Q: How does a binder grip a site where greasy methionine, phenylalanine and proline side chains lie among charged aspartates, glutamates and arginines? The target is a ribosomal subunit interface protein from Alphaproteobacteria, or possibly one domain of it, and the design is a minibinder.

Target: MDFQFNTGNKVDGDARMDEHFETRFRERLERFEPRLSRIEVHVRDTDGTRRDGPDGIEAVIEARPYNGEPLTASDKAGTPEAAVNAALQKLVTRLDATFGKADRVRK

Starting binder: SKDYLVYVYNLSGNLLSSIDAGLSKEEFLKMSDEERKEFLSKYLEKGYKYELLPGNEKDSNMVSARATDKNGKSTTLMLFFEKQ

Co-folded model of the target and the binder:
Amino acid sequence: MDFQFNTGNKVDGDARMDEHFETRFRERLERFEPRLSRIEVHVRDTDGTRRDGPDGIEAVIEARPYNGEPLTASDKAGTPEAAVNAALQKLVTRLDATFGKADRVRK
Amino acid sequence: SKDYLVYVYNLSGNLLSSIDAGLSKEEFLKMSDEERKEFLSKYLEKGYKYELLPGNEKDSNMVSARATDKNGKSTTLMLFFEKQ
């Protein structure tokens, strides 16, 4: 599973931010990792005003499986880490629905 | 603590600074708001007002801050506290 945080290419010895988020993603996505070829994470400041409250940061995650269409999940929070965590939880829920638990096996 | 570095990134993932001040995340968070502003202003680019963002996760080695320039334009920074 390849992992990319925002669009920047990593410089040797300067990958610690990317590794911080990658470690969390690999832990949370462990059971899906054999089905996923790539994860991309984009974090941006969505709020031009200081008064818009606690959701001025948006995280968007694209998961690309080896087979099938990409899945996207996004959320907002007051900090980059919180926005990424919230979007990752939504992605886990969608991956569960897509790959594991919602399938054709009739009970 | 002397064996900590603080690495500062923008949201695009670019490394902006490495602060060799021996400061852990816990020590940074125990500072007053004014002490943190003075610390960041001392070590980061001049001409910005720095402030800690609320709602940082307890179980991580990072916090987030806002930098505001003289024109009122702001950006978000990620600070990583790494023990050597």

A: It has to cover the nonpolar surface without stranding the charges. Binder Met62, Met78 and Phe80 lie against target Met17, His20 and Phe21, while binder Arg66 and Glu82 form salt bridges with target Asp45 and Arg16. All structures and outcomes here are predictions, with no measured affinities behind them.

Q: Would the Y9R + L53M mutant hurt the binder's grip?

A: Yes, it is predicted to weaken binding. Binder Arg9 trades tyrosine's hydrogen bond to target Asp14 for a salt bridge, but binder positions 7 and 9 both stop packing on target Arg16. Met53 gains packing on target Ile57 and Thr79. An exposed salt bridge may not repay the lost ring, though neither substitution is tested alone.

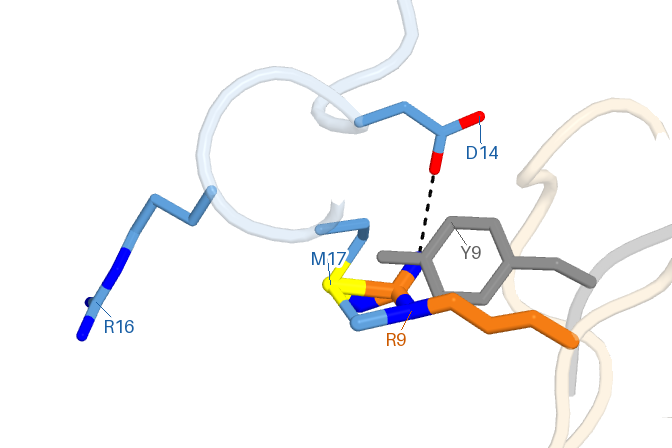
Y9R beside target Asp14, Arg16 and Met17, with the old side chain gray, the new one orange and target residues blue. These views use one predicted model apiece and draw its polar contacts as dashes; the text counts only contacts that most of the models share.

Q: Is binding impaired by N61L + M78K?

A: Yes, severely in the prediction, which finds no reliable pose. Binder Asn61 donates or accepts a hydrogen bond at target His20, which leucine's side chain cannot do. Lys78 brings a charge to where methionine covers target Met17, Phe21 and Pro80. Either could be costly.

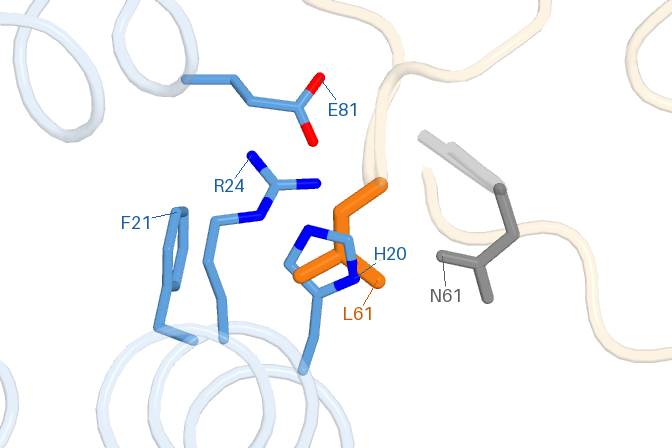
N61L laid onto the earlier pose, near target His20, Phe21, Arg24 and Glu81.

Q: Does G13A + L53F + F80Y + E82D improve or worsen binding?

A: It worsens predicted binding greatly, leaving the pose uncertain. Binder Tyr80 adds a hydroxyl near target Met17 and His20, and the shorter Asp82 may not reach target Arg16. Ala13 and Phe53 add bulk at lightly touching loops. The blame cannot be divided.

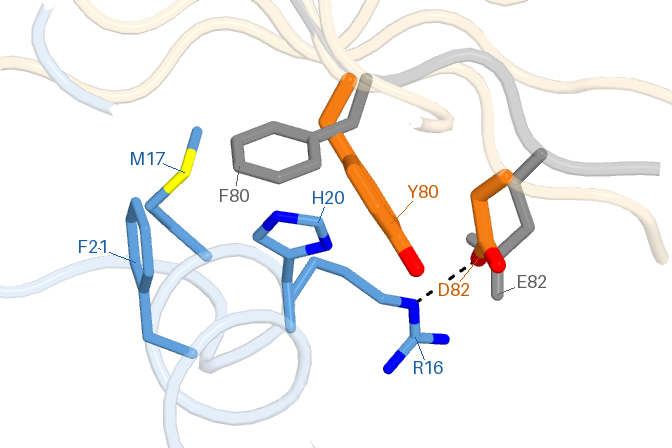
F80Y and E82D with target Arg16, Met17, His20 and Phe21.

Q: What does F80R do to affinity?

A: It sharply lowers the expected affinity, and no convincing complex forms. Binder Phe80 packs on target Met17 and His20. Arginine probably fails by putting a positive charge on that patch, close to target Arg16.

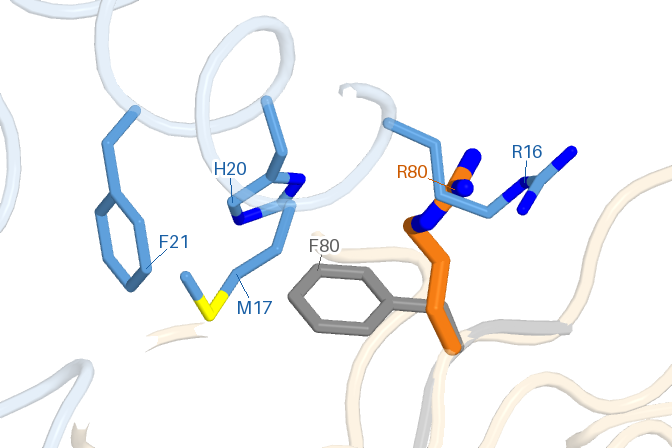
F80R laid onto the earlier pose, facing target Arg16, Met17, His20 and Phe21.

Q: Would Y9L + S12Q + S64T + F80K hurt the grip?

A: Yes, badly: the modelled binder has no settled placement. Binder Lys80 repeats the positive charge, and Leu9 cannot hydrogen-bond to target Asp14. Gln12 and Thr64 enlarge serines beside target Asn6 and Thr79. The result echoes F80R without isolating lysine.

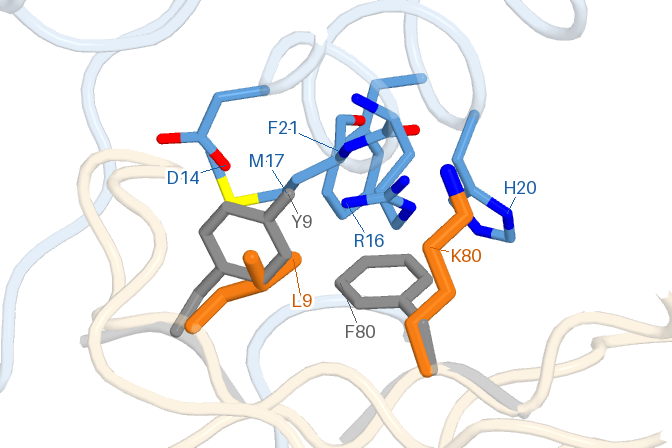
F80K and Y9L laid onto the earlier pose, with target Asp14, Arg16, Met17, His20 and Phe21.

Q: Is binding impaired by M78P?

A: No, it is predicted to be preserved. Binder Pro78 keeps target Met17 but loses Phe21 and Pro80. Elsewhere, binder Asn61 and Ser64 lose contacts, while Tyr9, Glu57 and the backbone of Thr76 gain hydrogen bonds to target Arg16, Asn85 and Asp45, respectively. These may compensate, which is notable because proline usually disrupts strands. The starting sequence remains the working design.

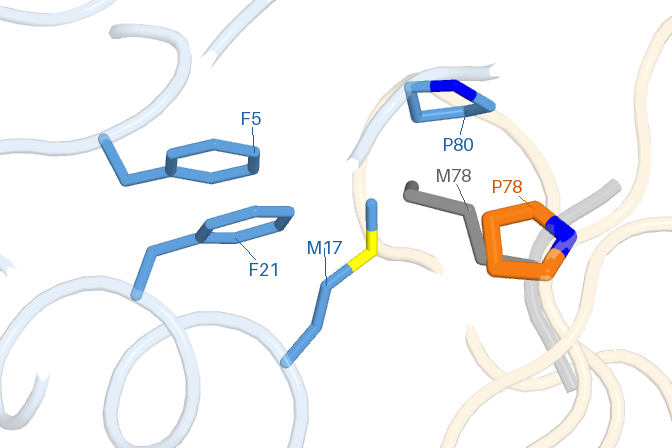
M78P with target Phe5, Met17, Phe21 and Pro80.

Q: Does L11Q + E57D improve or worsen binding?

A: It makes computed binding far worse, with no trustworthy pose. Binder Leu11 packs on target Arg44, Asp45 and Pro80, and its backbone hydrogen-bonds to target Asn6. Polar glutamine may suit that niche poorly, but shortening binder Glu57, which rests on target Glu81, could also matter.

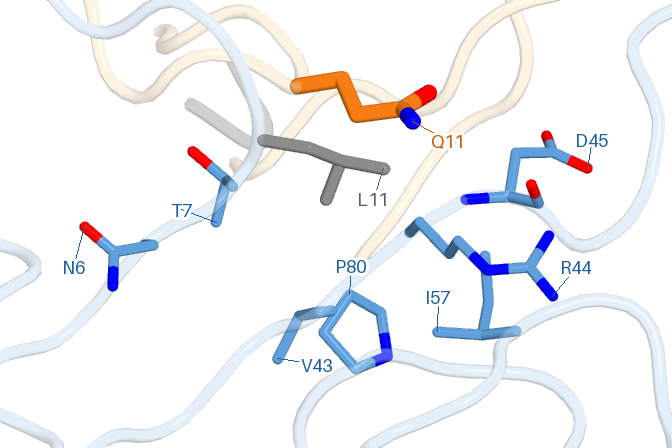
L11Q with target Asn6, Val43, Arg44, Asp45, Ile57 and Pro80.

Q: What does T76V do to affinity?

A: It raises the predicted affinity. Binder Thr76 hydrogen-bonds to target Asp45 and packs on Ile57 and Pro80; valine simply packs on Asp45 and Pro80. Swapping hydroxyl for methyl keeps the branched shape that strands favor, and perhaps makes burial easier. Binder Glu57 also gains a hydrogen bond to target Asn85, although it sits near the like charge of target Glu81. This mutant becomes the working design.

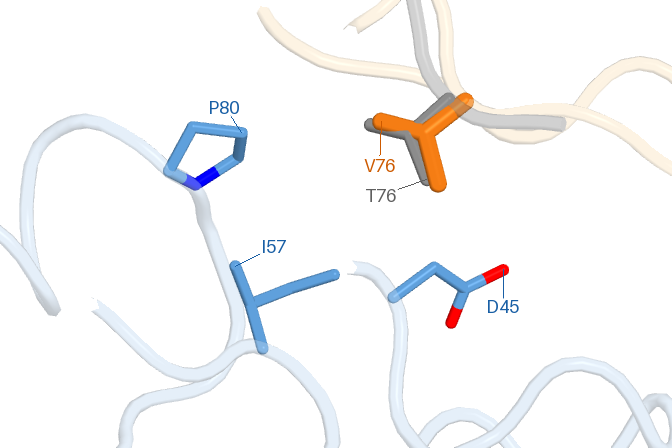
T76V with target Asp45, Ile57 and Pro80.

Q: Would R36Q + L53M + M62L + F80L hurt the grip?

A: No, the modelled grip improves, and all four substitutions carry forward. Binder Leu62 adds target Met17 to its packing on His20, Phe21 and Glu81. Binder Leu80 keeps target His20 and exchanges Met17 for Arg16. Met53 retains target Ile57 and Thr79 but loses Asp52, and Gln36 lies off the interface. The leucines may share the target helix better, but no single substitution earns the credit.

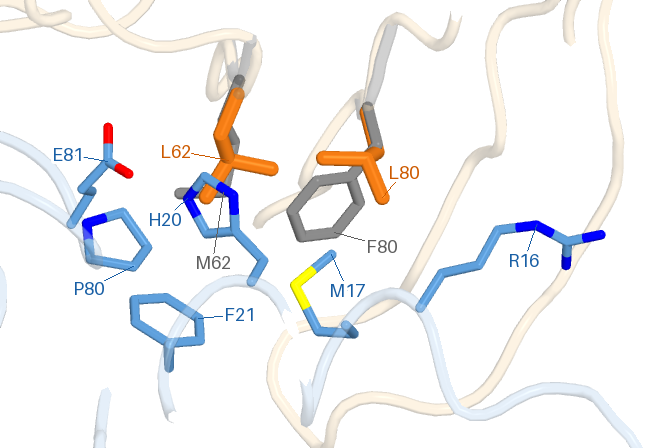
M62L and F80L with target Arg16, Met17, His20, Phe21, Pro80 and Glu81.

Q: Is binding impaired by K25R + D59Q?

A: Not at all; it is predicted to be enhanced, and both join the working design. Binder Arg25 makes no lasting target contact, and Gln59 only grazes target Arg24. Binder Asn61 even loses its hydrogen bond to target His20. The contacts do not explain the gain.

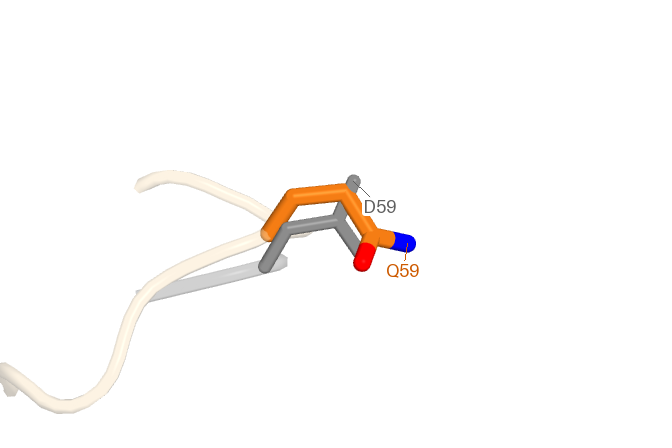
D59Q, with no target residue close enough to be drawn.

Q: Does Y9F + L11F + N14L + R66F improve or worsen binding?

A: It worsens it greatly in the prediction, with no dependable pose. Binder Phe9 lacks the hydroxyl for target Asp14, and Phe66 cannot form the salt bridge to target Asp45. Phe11 may crowd leucine's niche, while Leu14 replaces an asparagine skimming target Lys10 and Val11. Leaving two aspartates without these partners is one plausible cause.

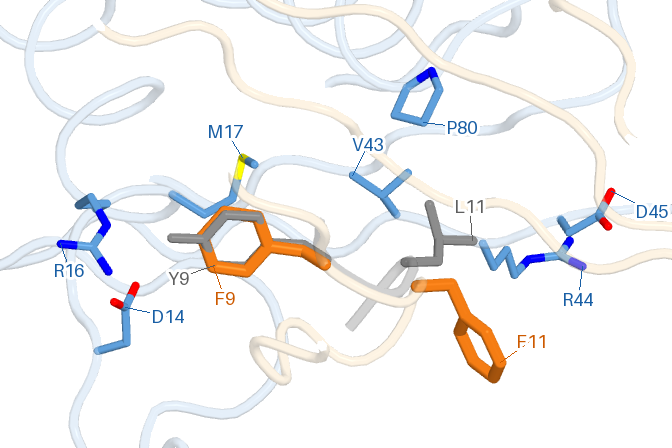
L11F and Y9F laid onto the earlier pose, with target Asp14, Met17, Val43, Arg44, Asp45 and Pro80.

Q: What does Y7Q + Y9I + L11I + R66W do to affinity?

A: The expected affinity falls steeply, and the pose is again unresolved. The same side-chain bonds to target Asp14 and Asp45 become impossible. Binder Gln7 also removes a ring from target Arg16, and Ile11 moves the branch point of a well-packed side chain. Their separate costs are unknown.

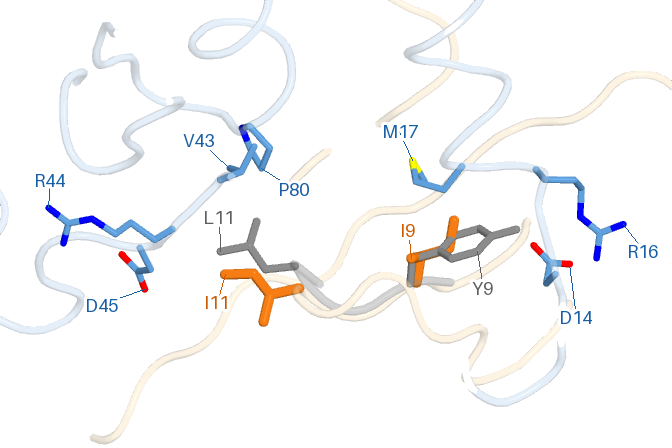
L11I and Y9I laid onto the earlier pose, with target Asp14, Met17, Val43, Arg44, Asp45 and Pro80.

Q: Would N56I + E82Q hurt the grip?

A: Yes, predicted binding weakens. Binder Ile56 loses asparagine's light touch on target Thr79, and binder Ser64 shifts from Thr79 to target Pro80. Gln82 packs on target Arg16, which glutamate by now only brushes, but gives up the complementary charge. These small changes offer no clear cause.

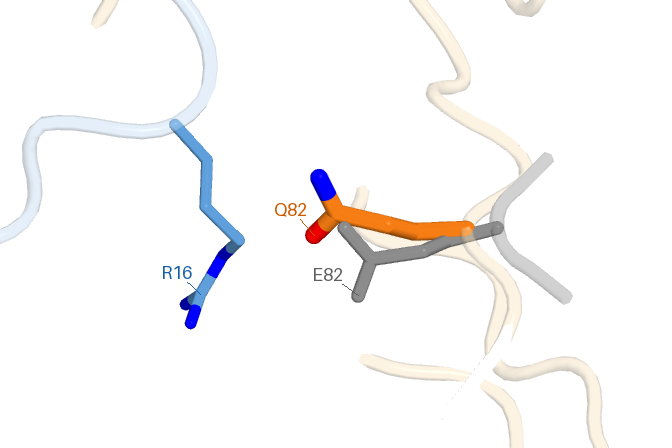
E82Q beside target Arg16.

Q: Is binding impaired by L15F + G55K + N56S + N61G?

A: Yes, the prediction has it impaired. Binder Phe15 packs on target Asp14 just as leucine does, and Gly61 still grazes target His20. Lys55 and Ser56 lose their loop's light contact with target Thr79, as binder Ser64 loses its packing there, and Glu57 loses its bond to target Asn85. Replacing a flexible glycine may reshape that loop.

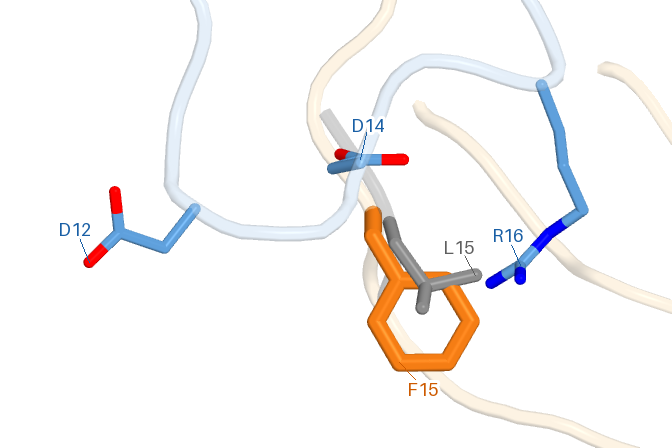
L15F with target Asp12, Asp14 and Arg16.

Q: Does L80F + E82R improve or worsen binding?

A: It worsens modelled binding by a wide margin. Binder Phe80 keeps target Arg16 and regains His20, but binder Arg82 sets a positive charge against that same arginine, and Met78 loses target Phe21. Since earlier working designs accommodate Phe80, repulsion is the likelier explanation, though it is not isolated.

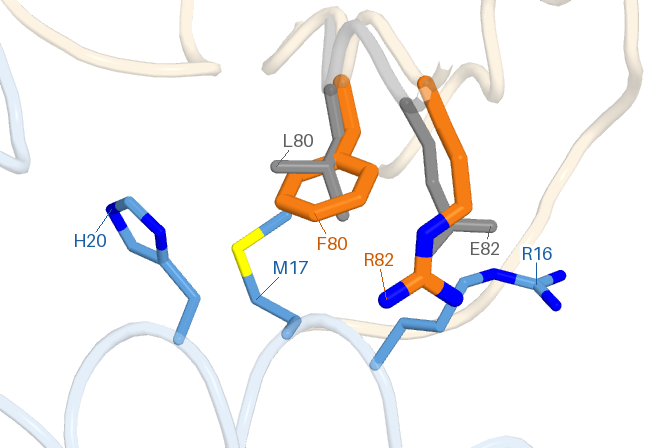
L80F and E82R with target Arg16, Met17 and His20.

Q: What does L15P + E82S do to affinity?

A: Nothing meaningful; predicted affinity holds steady, and the working design stays. Binder Pro15 keeps target Asp14 and adds Val11, Met53 gains target Pro80, and Ser82 lets go of target Arg16. The acid at binder position 82 looks dispensable here, unless the new packing masks its loss.

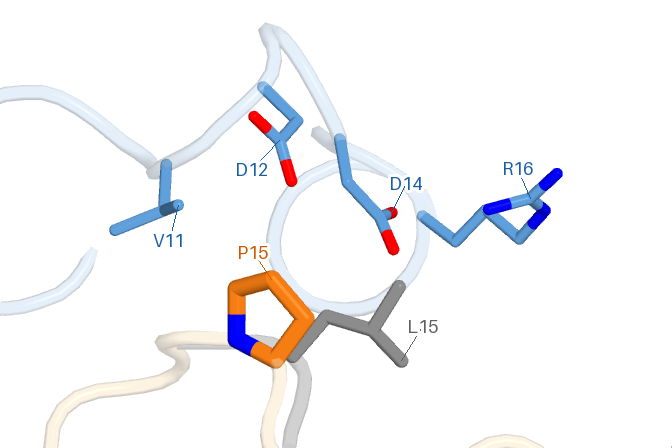
L15P with target Val11, Asp12, Asp14 and Arg16.

Q: Would Y9F + S64K hurt the grip?

A: Yes, heavily in the prediction, which cannot place the binder with confidence. Binder Phe9 again lacks the hydrogen bond to target Asp14, and Lys64 puts a long, charged chain where a small serine meets target Thr79. Either could be responsible.

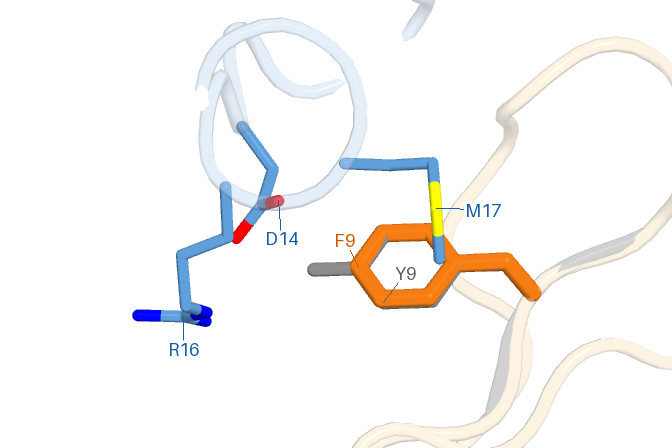
Y9F laid onto the earlier pose, with target Asp14, Arg16 and Met17.

Q: Which design is best overall?

A: The one carrying K25R + R36Q + L53M + D59Q + M62L + T76V + F80L. It is predicted to bind far better than the start, with a confidently modelled interface.

Final binder: SKDYLVYVYNLSGNLLSSIDAGLSREEFLKMSDEEQKEFLSKYLEKGYKYELMPGNEKQSNLVSARATDKNGKSTVLMLLFEKQ

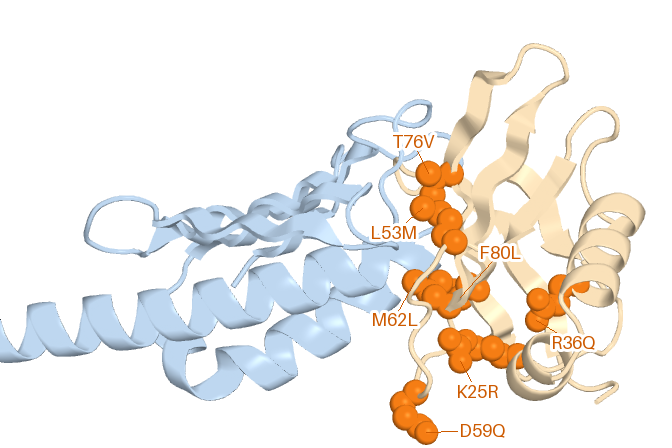
The final complex, with the target pale blue, the binder pale orange and side chains that differ from the start as orange spheres.

Q: What does this target want from a binder?

A: The predictions favor a nonpolar strand face: binder Leu62 and Met78 over target Met17 and Phe21, Leu80 beside target Arg16, and Val76 against target Pro80, though proline is tolerated at 78. In the binder's loops, Leu11 fits against target Val43, Arg44, Asp45 and Pro80, and Met53 against target Ile57 and Thr79.

Around this core, they favor keeping binder Tyr9 bonded to target Asp14, Arg66 paired with target Asp45, and a small Ser64 at target Thr79. Every mutant that replaces Tyr9, Leu11, Ser64 or Arg66 fares worse, although always with other substitutions present. They disfavor positive charge at binder position 80, probably also at 78 and 82, and trading the partners of the target's aspartates for greasy side chains.